User: A tyrosine on a helix stands out at this site on an actinomycete sensor histidine kinase, possibly just one domain of the protein.

Target sequence: MRIDLDESVTDGAKAPGATGRTAYRVVQEALTNARKHAPGQPVTITVHGAPGAGLTVEVTNPVPEGTRPRVPGGELGLIGLQERAALVGGALTYGRHGQTHRVQARLPWPA

Starting nanobody, numbered sequentially rather than by antibody convention: EVQLVESGGGLVQAGGSLRLSCVASGIDIENSLVAWYRQPPGNERDWVATIMGSLLFKADSVKGRFTVSRDNAKNTLYLQMNSLEPEDTATYYCWDDNNEIWGQGTLVTVSS

Predicted complex (target, then binder):
Amino acid sequence: MRIDLDESVTDGAKAPGATGRTAYRVVQEALTNARKHAPGQPVTITVHGAPGAGLTVEVTNPVPEGTRPRVPGGELGLIGLQERAALVGGALTYGRHGQTHRVQARLPWPA
Amino acid sequence: EVQLVESGGGLVQAGGSLRLSCVASGIDIENSLVAWYRQPPGNERDWVATIMGSLLFKADSVKGRFTVSRDNAKNTLYLQMNSLEPEDTATYYCWDDNNEIWGQGTLVTVSS
């Protein structure tokens, strides 16, 4: 699987452990879903943030025209992470936007 | 063929230091999503740290004590462990998210 990483993070080593752990889990689950639902497509990971601004993680992959609909129940891991993100004061959204599937998490990073 | 090989484990007294290595082949570690995990005896594998490009995320339990670095010319990931505690005793594994491959692990034993 080809992964393209675009990062813009200030003082990344200072991110809270729960924020970093959650960010990594979001990426892992998004990659798992991309392997299932868009095999052979590249994945783009965008990460940006700073103390006081939060940490935003976004994972996108192309969904070419004629691609089969997503398998029912295939997003259970993302549903669980959405709940977990909310518990730590963040948020996670996911879905298809045009010909792109997008998973985005916004996570707390105090000043 | 993708392969990860960990080394550098051993017996160390509390307060001591070790540096673990994870040598990769079949992947370019500079452009890979690679993590360190550890499995304490009788327990599940726990996440330790992840490097994504230049970003480093660490579990709170190891912040300030452990550091991750890369040597791209040697295709090697390092885990520098300082101020070791008996609770750090575990088998340490490298994990590659791109290919879903574990290394074989290296044992770290921290005596009190």
């Amino acid at each position: 699987m080809r992964i393209d990483l675009d990062e813009s993070v200030t003082d990344g080593a200072k991110a809270p452990g729960a924020t970093g752990r959650t960010a990594y889990r979001v990426v892992q689950e998004a990659l798992t879903n991309a392997r299932k639902h868009a095999p052979g497509q590249p994945v783009t990971i965008t990460v940006h943030g700073a103390p006081g601004a939060g940490l935003t993680v976004e994972v996108t992959n192309p969904v070419p025209e004629g691609t089969r609909p997503r398998v029912p129940g295939g997003e259970l891991g993302l549903i669980g992470l959405q709940e977990r993100a909310a518990l730590v004061g963040g948020a996670l959204t996911y879905g298809r936007h045009g010909q792109t599937h997008r998973v985005q998490a916004r996570l707390p990073w105090p000043a | 063929e993708v392969q990860l090989v960990e080394s550098g484990g051993g017996l160390v007294q509390a307060g001591g230091s070790l540096r673990l290595s994870c040598v990769a082949s079949g992947i370019d570690i500079e452009n890979s999503l690679v993590a360190w995990y550890r499995q304490p005896p009788g327990n599940e594998r726990d996440w330790v740290a992840t490097i994504m490009g230049s970003l480093l995320f660490k579990a709170d339990s190891v912040k300030g004590r452990f550091t991750v670095s890369r040597d791209n010319a040697k295709n090697t990931l390092y885990l520098q462990m300082n101020s070791l505690e008996p609770e750090d005793t575990a088998t340490y594994y490298c994990w590659d998210d791109n290919n879903e491959i574990w290394g074989q692990g290296t044992l770290v034993t921290v005596s009190s």

How do the two meet?

Reply: Every structure and outcome here comes from a structural model, so each is a plausible but untested prediction. That tyrosine, target Y24, lies against binder A35, Y37, W47, T50 and D97. The binder's CDR2 loop reaches target E7, V9 and A15, while CDR3 meets Q28 and R35. Each step edits the best binder so far, called the template.

User: What happens with F to Y at position 57 in CDR2 and N to F at 99 in CDR3?

Reply: The pair ranks far lower. Binder F57 rests on target A15, G20 and L55, and N99 only grazes target R35. The variant has no reliable placement. A hydroxyl may suit that nonpolar patch poorly, but either edit could be responsible.

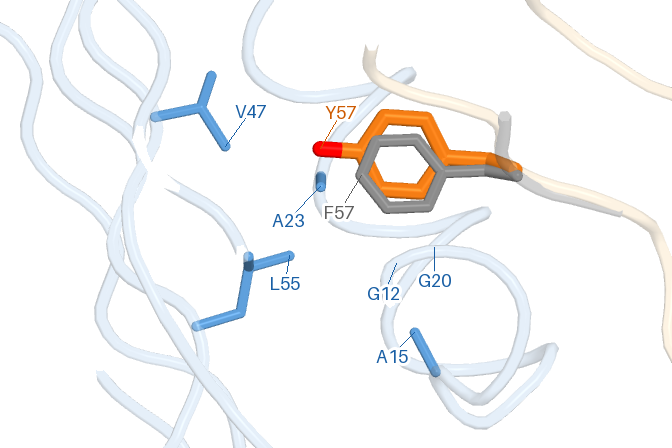
F to Y at 57, overlaid on the template's pose near target A15, G20 and L55, with the old side chain gray, the new orange and target residues blue. Each close-up shows one of several predicted models, with close polar atoms joined by dashes; some don't hold up in repeat predictions, and the text doesn't count them.

User: And S to K at position 54 in CDR2?

Reply: Predicted affinity decreases sharply. Binder S54 hydrogen-bonds to target E7 through both backbone and side chain, and with lysine the model cannot settle on a pose. Losing the short hydroxyl contact may outweigh any charge attraction in this template.

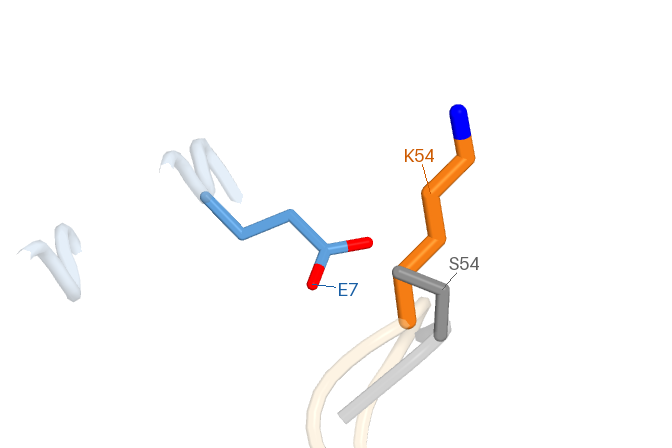
S to K at 54, overlaid on the template's pose beside target E7.

User: What about N to Q at position 31 in CDR1, with K to D at 58 in CDR2?

Reply: This comes out ahead in the prediction, and both edits enter the template. Binder position 31, previously without a stable partner, makes a backbone hydrogen bond with target I3. K58 merely brushes target G17, whereas D58 forms a salt bridge with target K14. Binder D46 also pairs with target R21. Better charge matching plausibly helps, though neither edit is tested alone.

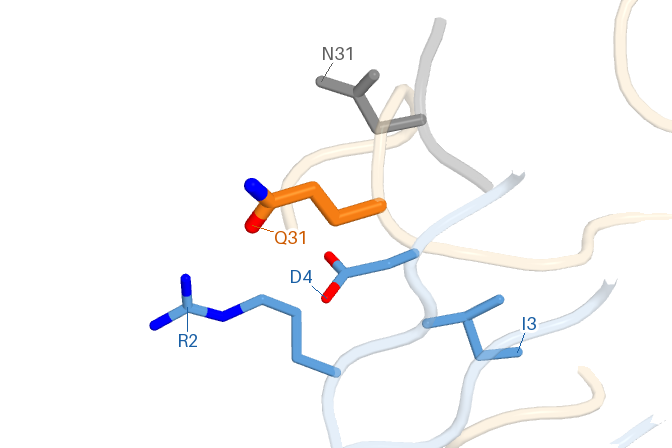
N to Q at 31, with target R2, I3 and D4.

User: How do S to D at position 32 in CDR1 and L to M at 56 do?

Reply: They rank worse. Binder L56 lies against target K14 and shares backbone hydrogen bonding with A15, but methionine holds neither. D32 loses serine's faint contact with target I3. The loosened CDR2 is a possible cause.

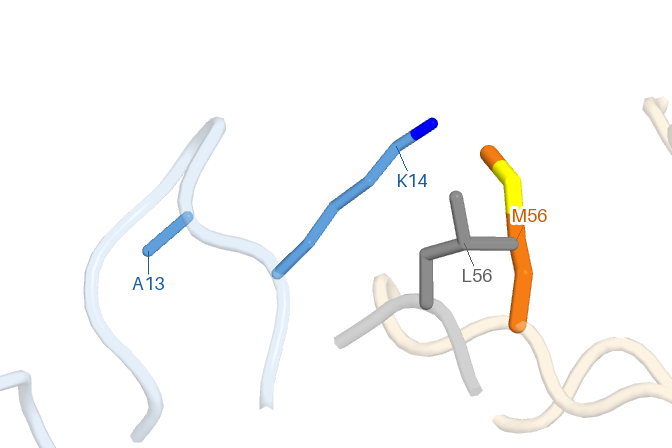
L to M at 56, near target A13 and K14.

User: Suppose L becomes Q at position 55, and N becomes Y at 98?

Reply: That is a much poorer predicted binder, with no dependable pose. In the template, binder L55 nestles among target V9, A13, K14, A15 and W109, while N98 touches M1, I3 and R35. A polar amide in greasy surroundings or a bulky ring in CDR3 could each be to blame.

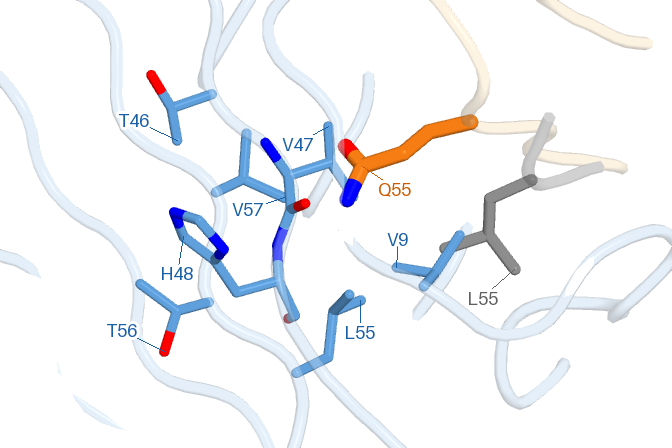
L to Q at 55, overlaid on the template's pose near target V9, V47 and L55.

User: Take S to D at position 32, L to F at 55, A to T at 59 and D to N at 97.

Reply: The combination ranks lower. Binder F55 shifts from target A13, K14 and A15 toward V47, H48 and L55. T59 adds a hydrogen bond to target R21, and D32 stays peripheral. N97 keeps aspartate's bond to target Q28 but drops those to Y24 and R35, a loss that may outweigh the additions.

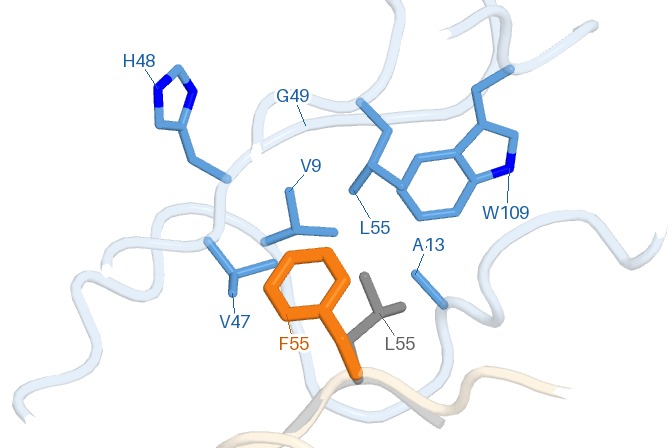
L to F at 55, among target V9, V47, H48, L55 and W109.

User: How about E to R at position 30, L to V at 33, S to K at 54 and N to G at 98?

Reply: Predicted affinity increases, and all four edits carry forward. Where serine makes only glancing contacts in the preceding template, binder K54 lies along target E7, V9 and D11, with backbone bonds to E7, G12 and A13. V33 keeps target Y24 but releases L31, G98 retains only the backbone bond to target R35, and R30 remains marginal. Binder Q31 moves from target I3 to L5. Lysine alone ranks far lower in the starting design, so its effect seems to depend on the surrounding edits.

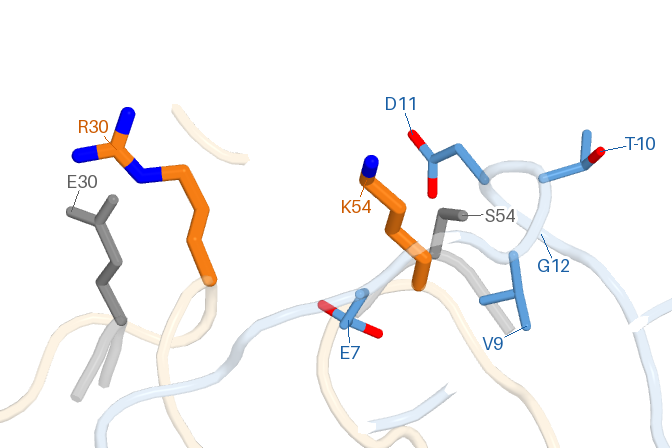
S to K at 54 and E to R at 30, with target E7, V9, D11 and G12.

User: What follows from V to R at position 33 and T to I at 50?

Reply: The design falls far behind in the prediction. Binder V33 and T50 both press on target Y24, and the variant cannot be placed with confidence. Larger side chains may crowd the ring, or arginine may bury its charge.

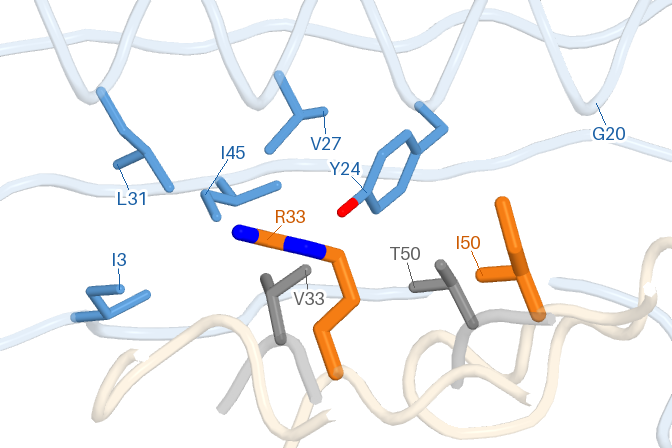
V to R at 33 and T to I at 50, near target Y24, V27 and L31.

User: And L to P at position 56, with G to D at 98?

Reply: It ranks worse. Binder L56 makes backbone bonds with target A13 and A15, whereas proline, lacking an amide hydrogen, only skims that loop. D98 keeps the bond to target R35 and adds contact with I3. The lost backbone pairing is the likelier cost.

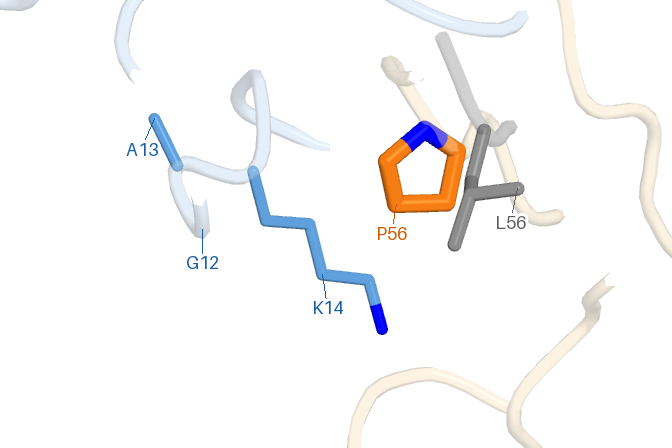
L to P at 56, beside target G12, A13 and K14.

User: What does L to P at position 55 do by itself?

Reply: The ranking is essentially unchanged, and the template keeps leucine. Proline gives up leucine's contacts with target A13, L55 and W109. Binder K54 meanwhile trades backbone bonds to target G12 and A13 for salt bridges with E7 and D11, which may compensate.

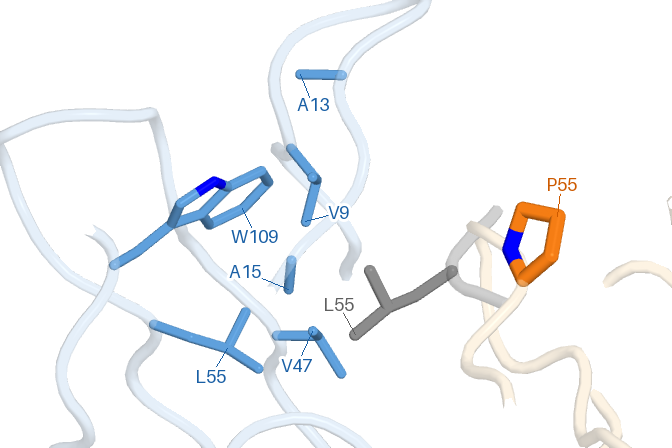
L to P at 55, near target A13, L55 and W109.

User: What of V to W at position 33 and K to R at 54?

Reply: Together they rank far lower. Binder W33 reaches beyond target Y24 to V27 and L31. R54 forms a salt bridge with target D11 and bonds to V9's backbone, but loses lysine's bonds to E7, G12 and A13. Binder Q31 also leaves target L5. The added bulk may push both loops out of position.

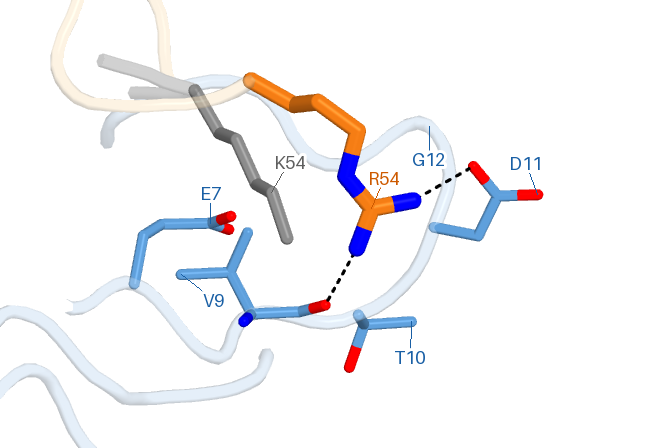
K to R at 54, with target E7, V9, D11 and G12.

User: Consider M to R at position 52, F to Y at 57, W to H at 95 and G to T at 98.

Reply: Predicted affinity decreases greatly, and no trustworthy pose emerges. In the template, binder M52 touches target V27 and I45, and F57 covers A15, G20, A23 and Y24. W95 grazes target Y24 and Q28, while G98 bonds to R35. Polar groups at 52 and 57 plausibly clash with that nonpolar surface, but no edit is isolated.

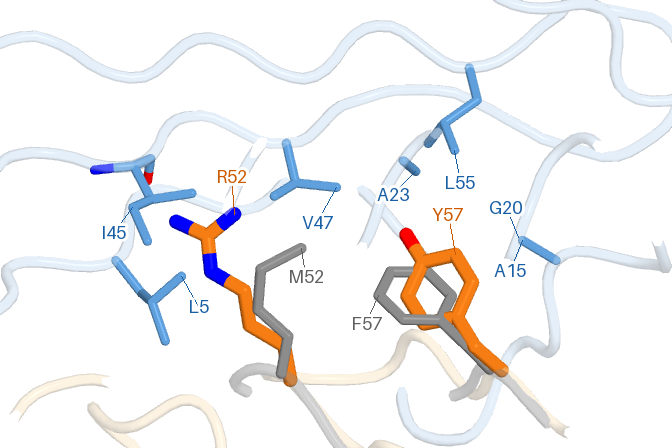
F to Y at 57 and M to R at 52, overlaid on the template's pose near target A15, G20, A23 and I45.

User: How do S to M at position 32, K to W at 54, L to V at 56 and N to Y at 99 fare?

Reply: They come out behind in the prediction. Binder W54 holds only target E7, and V56 loses leucine's grip on the G12 to A15 loop. Y99 replaces a hydrogen bond to target M1 with simple contact, and M32 stays peripheral. Detachment from the loop probably contributes.

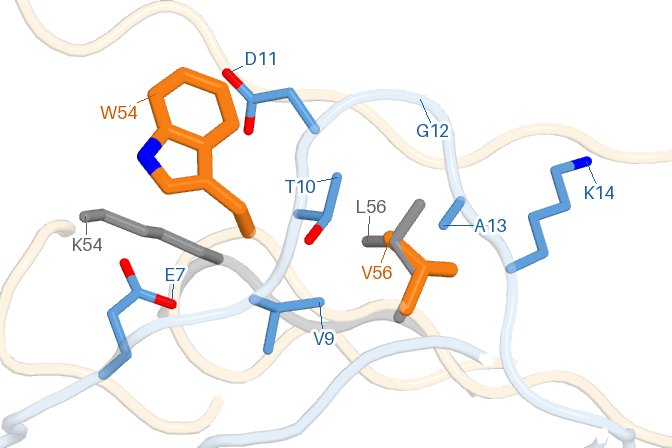
K to W at 54 and L to V at 56, along target E7 and V9 through K14.

User: And D to V at position 97 alone?

Reply: It is a poorer predicted binder. Binder D97 hydrogen-bonds to target Y24 and Q28, and through its backbone to R35. Valine leans on target Y24, Q28 and L31 but makes none of those bonds, suggesting that this position needs hydrogen-bond acceptors more than nonpolar contact.

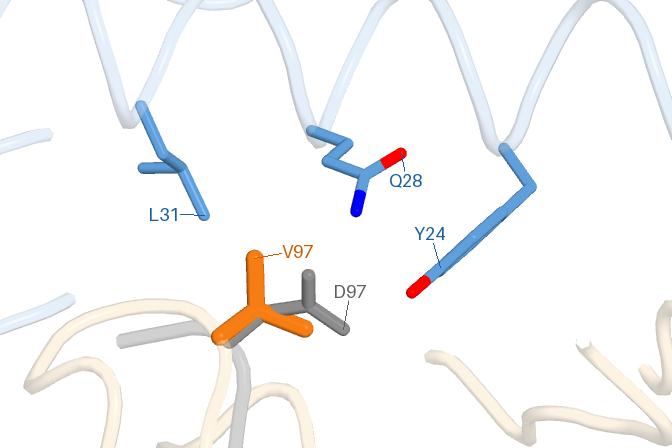
D to V at 97, against target Y24, Q28 and L31.

User: What about F to M at position 57?

Reply: Methionine ranks higher and joins the template. It keeps phenylalanine's contacts with target G20 and Y24 while giving up A15 and A23. Binder M52 now reaches target Y24, and binder L55 gains target A15 and V47. A slimmer, flexible nonpolar chain may let its neighbors settle more closely.

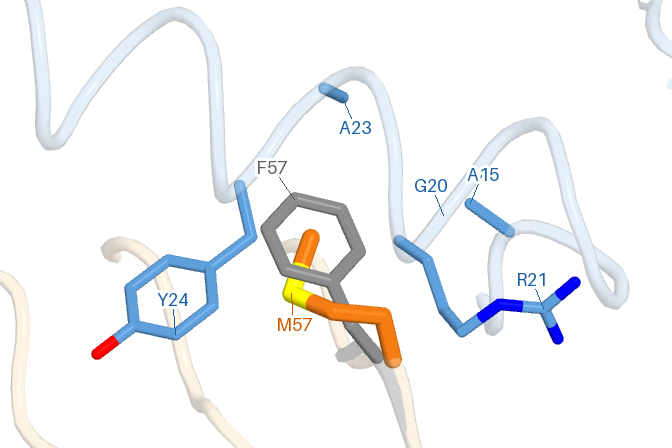
F to M at 57, with target A15, G20, A23 and Y24.

User: How does K to Y at position 54 compare?

Reply: It ranks lower. Binder Y54 keeps lysine's contacts with target E7, D11 and G12, so these do not explain the result. Elsewhere, binder R70 loses its salt bridge to target D11, and M52 leaves target Y24. Removing a positive charge beside acidic residues may also matter.

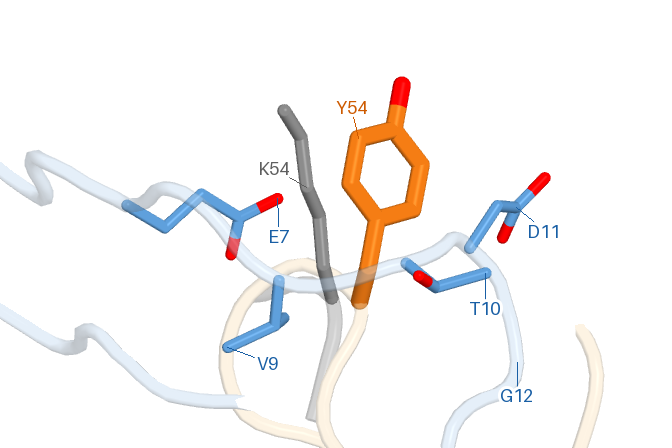
K to Y at 54, beside target E7, D11 and G12.

User: And K to G at position 54, with G to N at 98?

Reply: The pair ranks worse. Binder G54 keeps backbone bonds to target E7 and G12 and adds A13, but has no side chain to lay against E7 and D11. N98 retains target R35 and adds I3. Backbone bonding alone may be insufficient at 54, though the two edits cannot be separated.

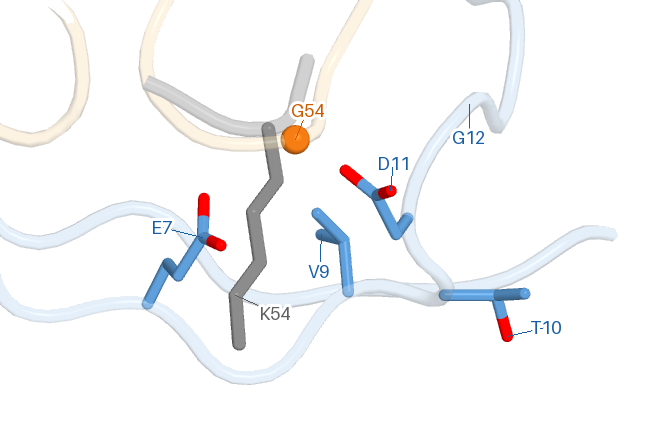
K to G at 54, near target E7, D11 and G12.

User: Which design is best overall?

Reply: The template carrying methionine at 57 ranks far higher than the start and has a confidently modelled interface. Its edits are E to R at 30, N to Q at 31, L to V at 33, S to K at 54, F to M at 57, K to D at 58 and N to G at 98.

Final sequence: EVQLVESGGGLVQAGGSLRLSCVASGIDIRQSVVAWYRQPPGNERDWVATIMGKLLMDADSVKGRFTVSRDNAKNTLYLQMNSLEPEDTATYYCWDDGNEIWGQGTLVTVSS

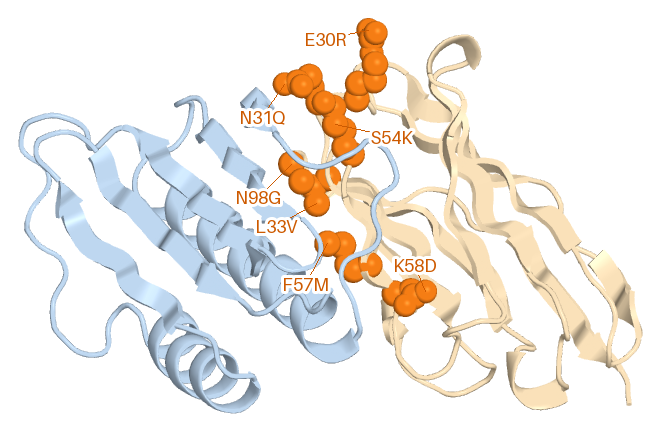
The final complex, with the target pale blue, the binder pale orange and the changed side chains as orange spheres.

User: What does this target want from a binder?

Reply: The predictions favor surrounding target Y24 with binder Y37 and W47, compact V33 and T50, and flexible nonpolar methionines at 52 and 57. They prefer aspartate at 97 for hydrogen bonds to target Y24 and Q28, with binder G98 and E100 holding R35.

Along target E7 to A15, they favor backbone pairing through binder K54 and L56, although lysine is preferred only alongside other edits. Leucine suits position 55, where proline is tolerated. Charges match around the rim: binder D58 with target K14, D60 with R21, and R70 with D11.

The predictions discourage bulky residues at 33, aromatics at 54, polar groups at 52, 55 or 57, and replacing L56 or D97. Many of those edits appear only in combinations, so the individual warnings are tentative.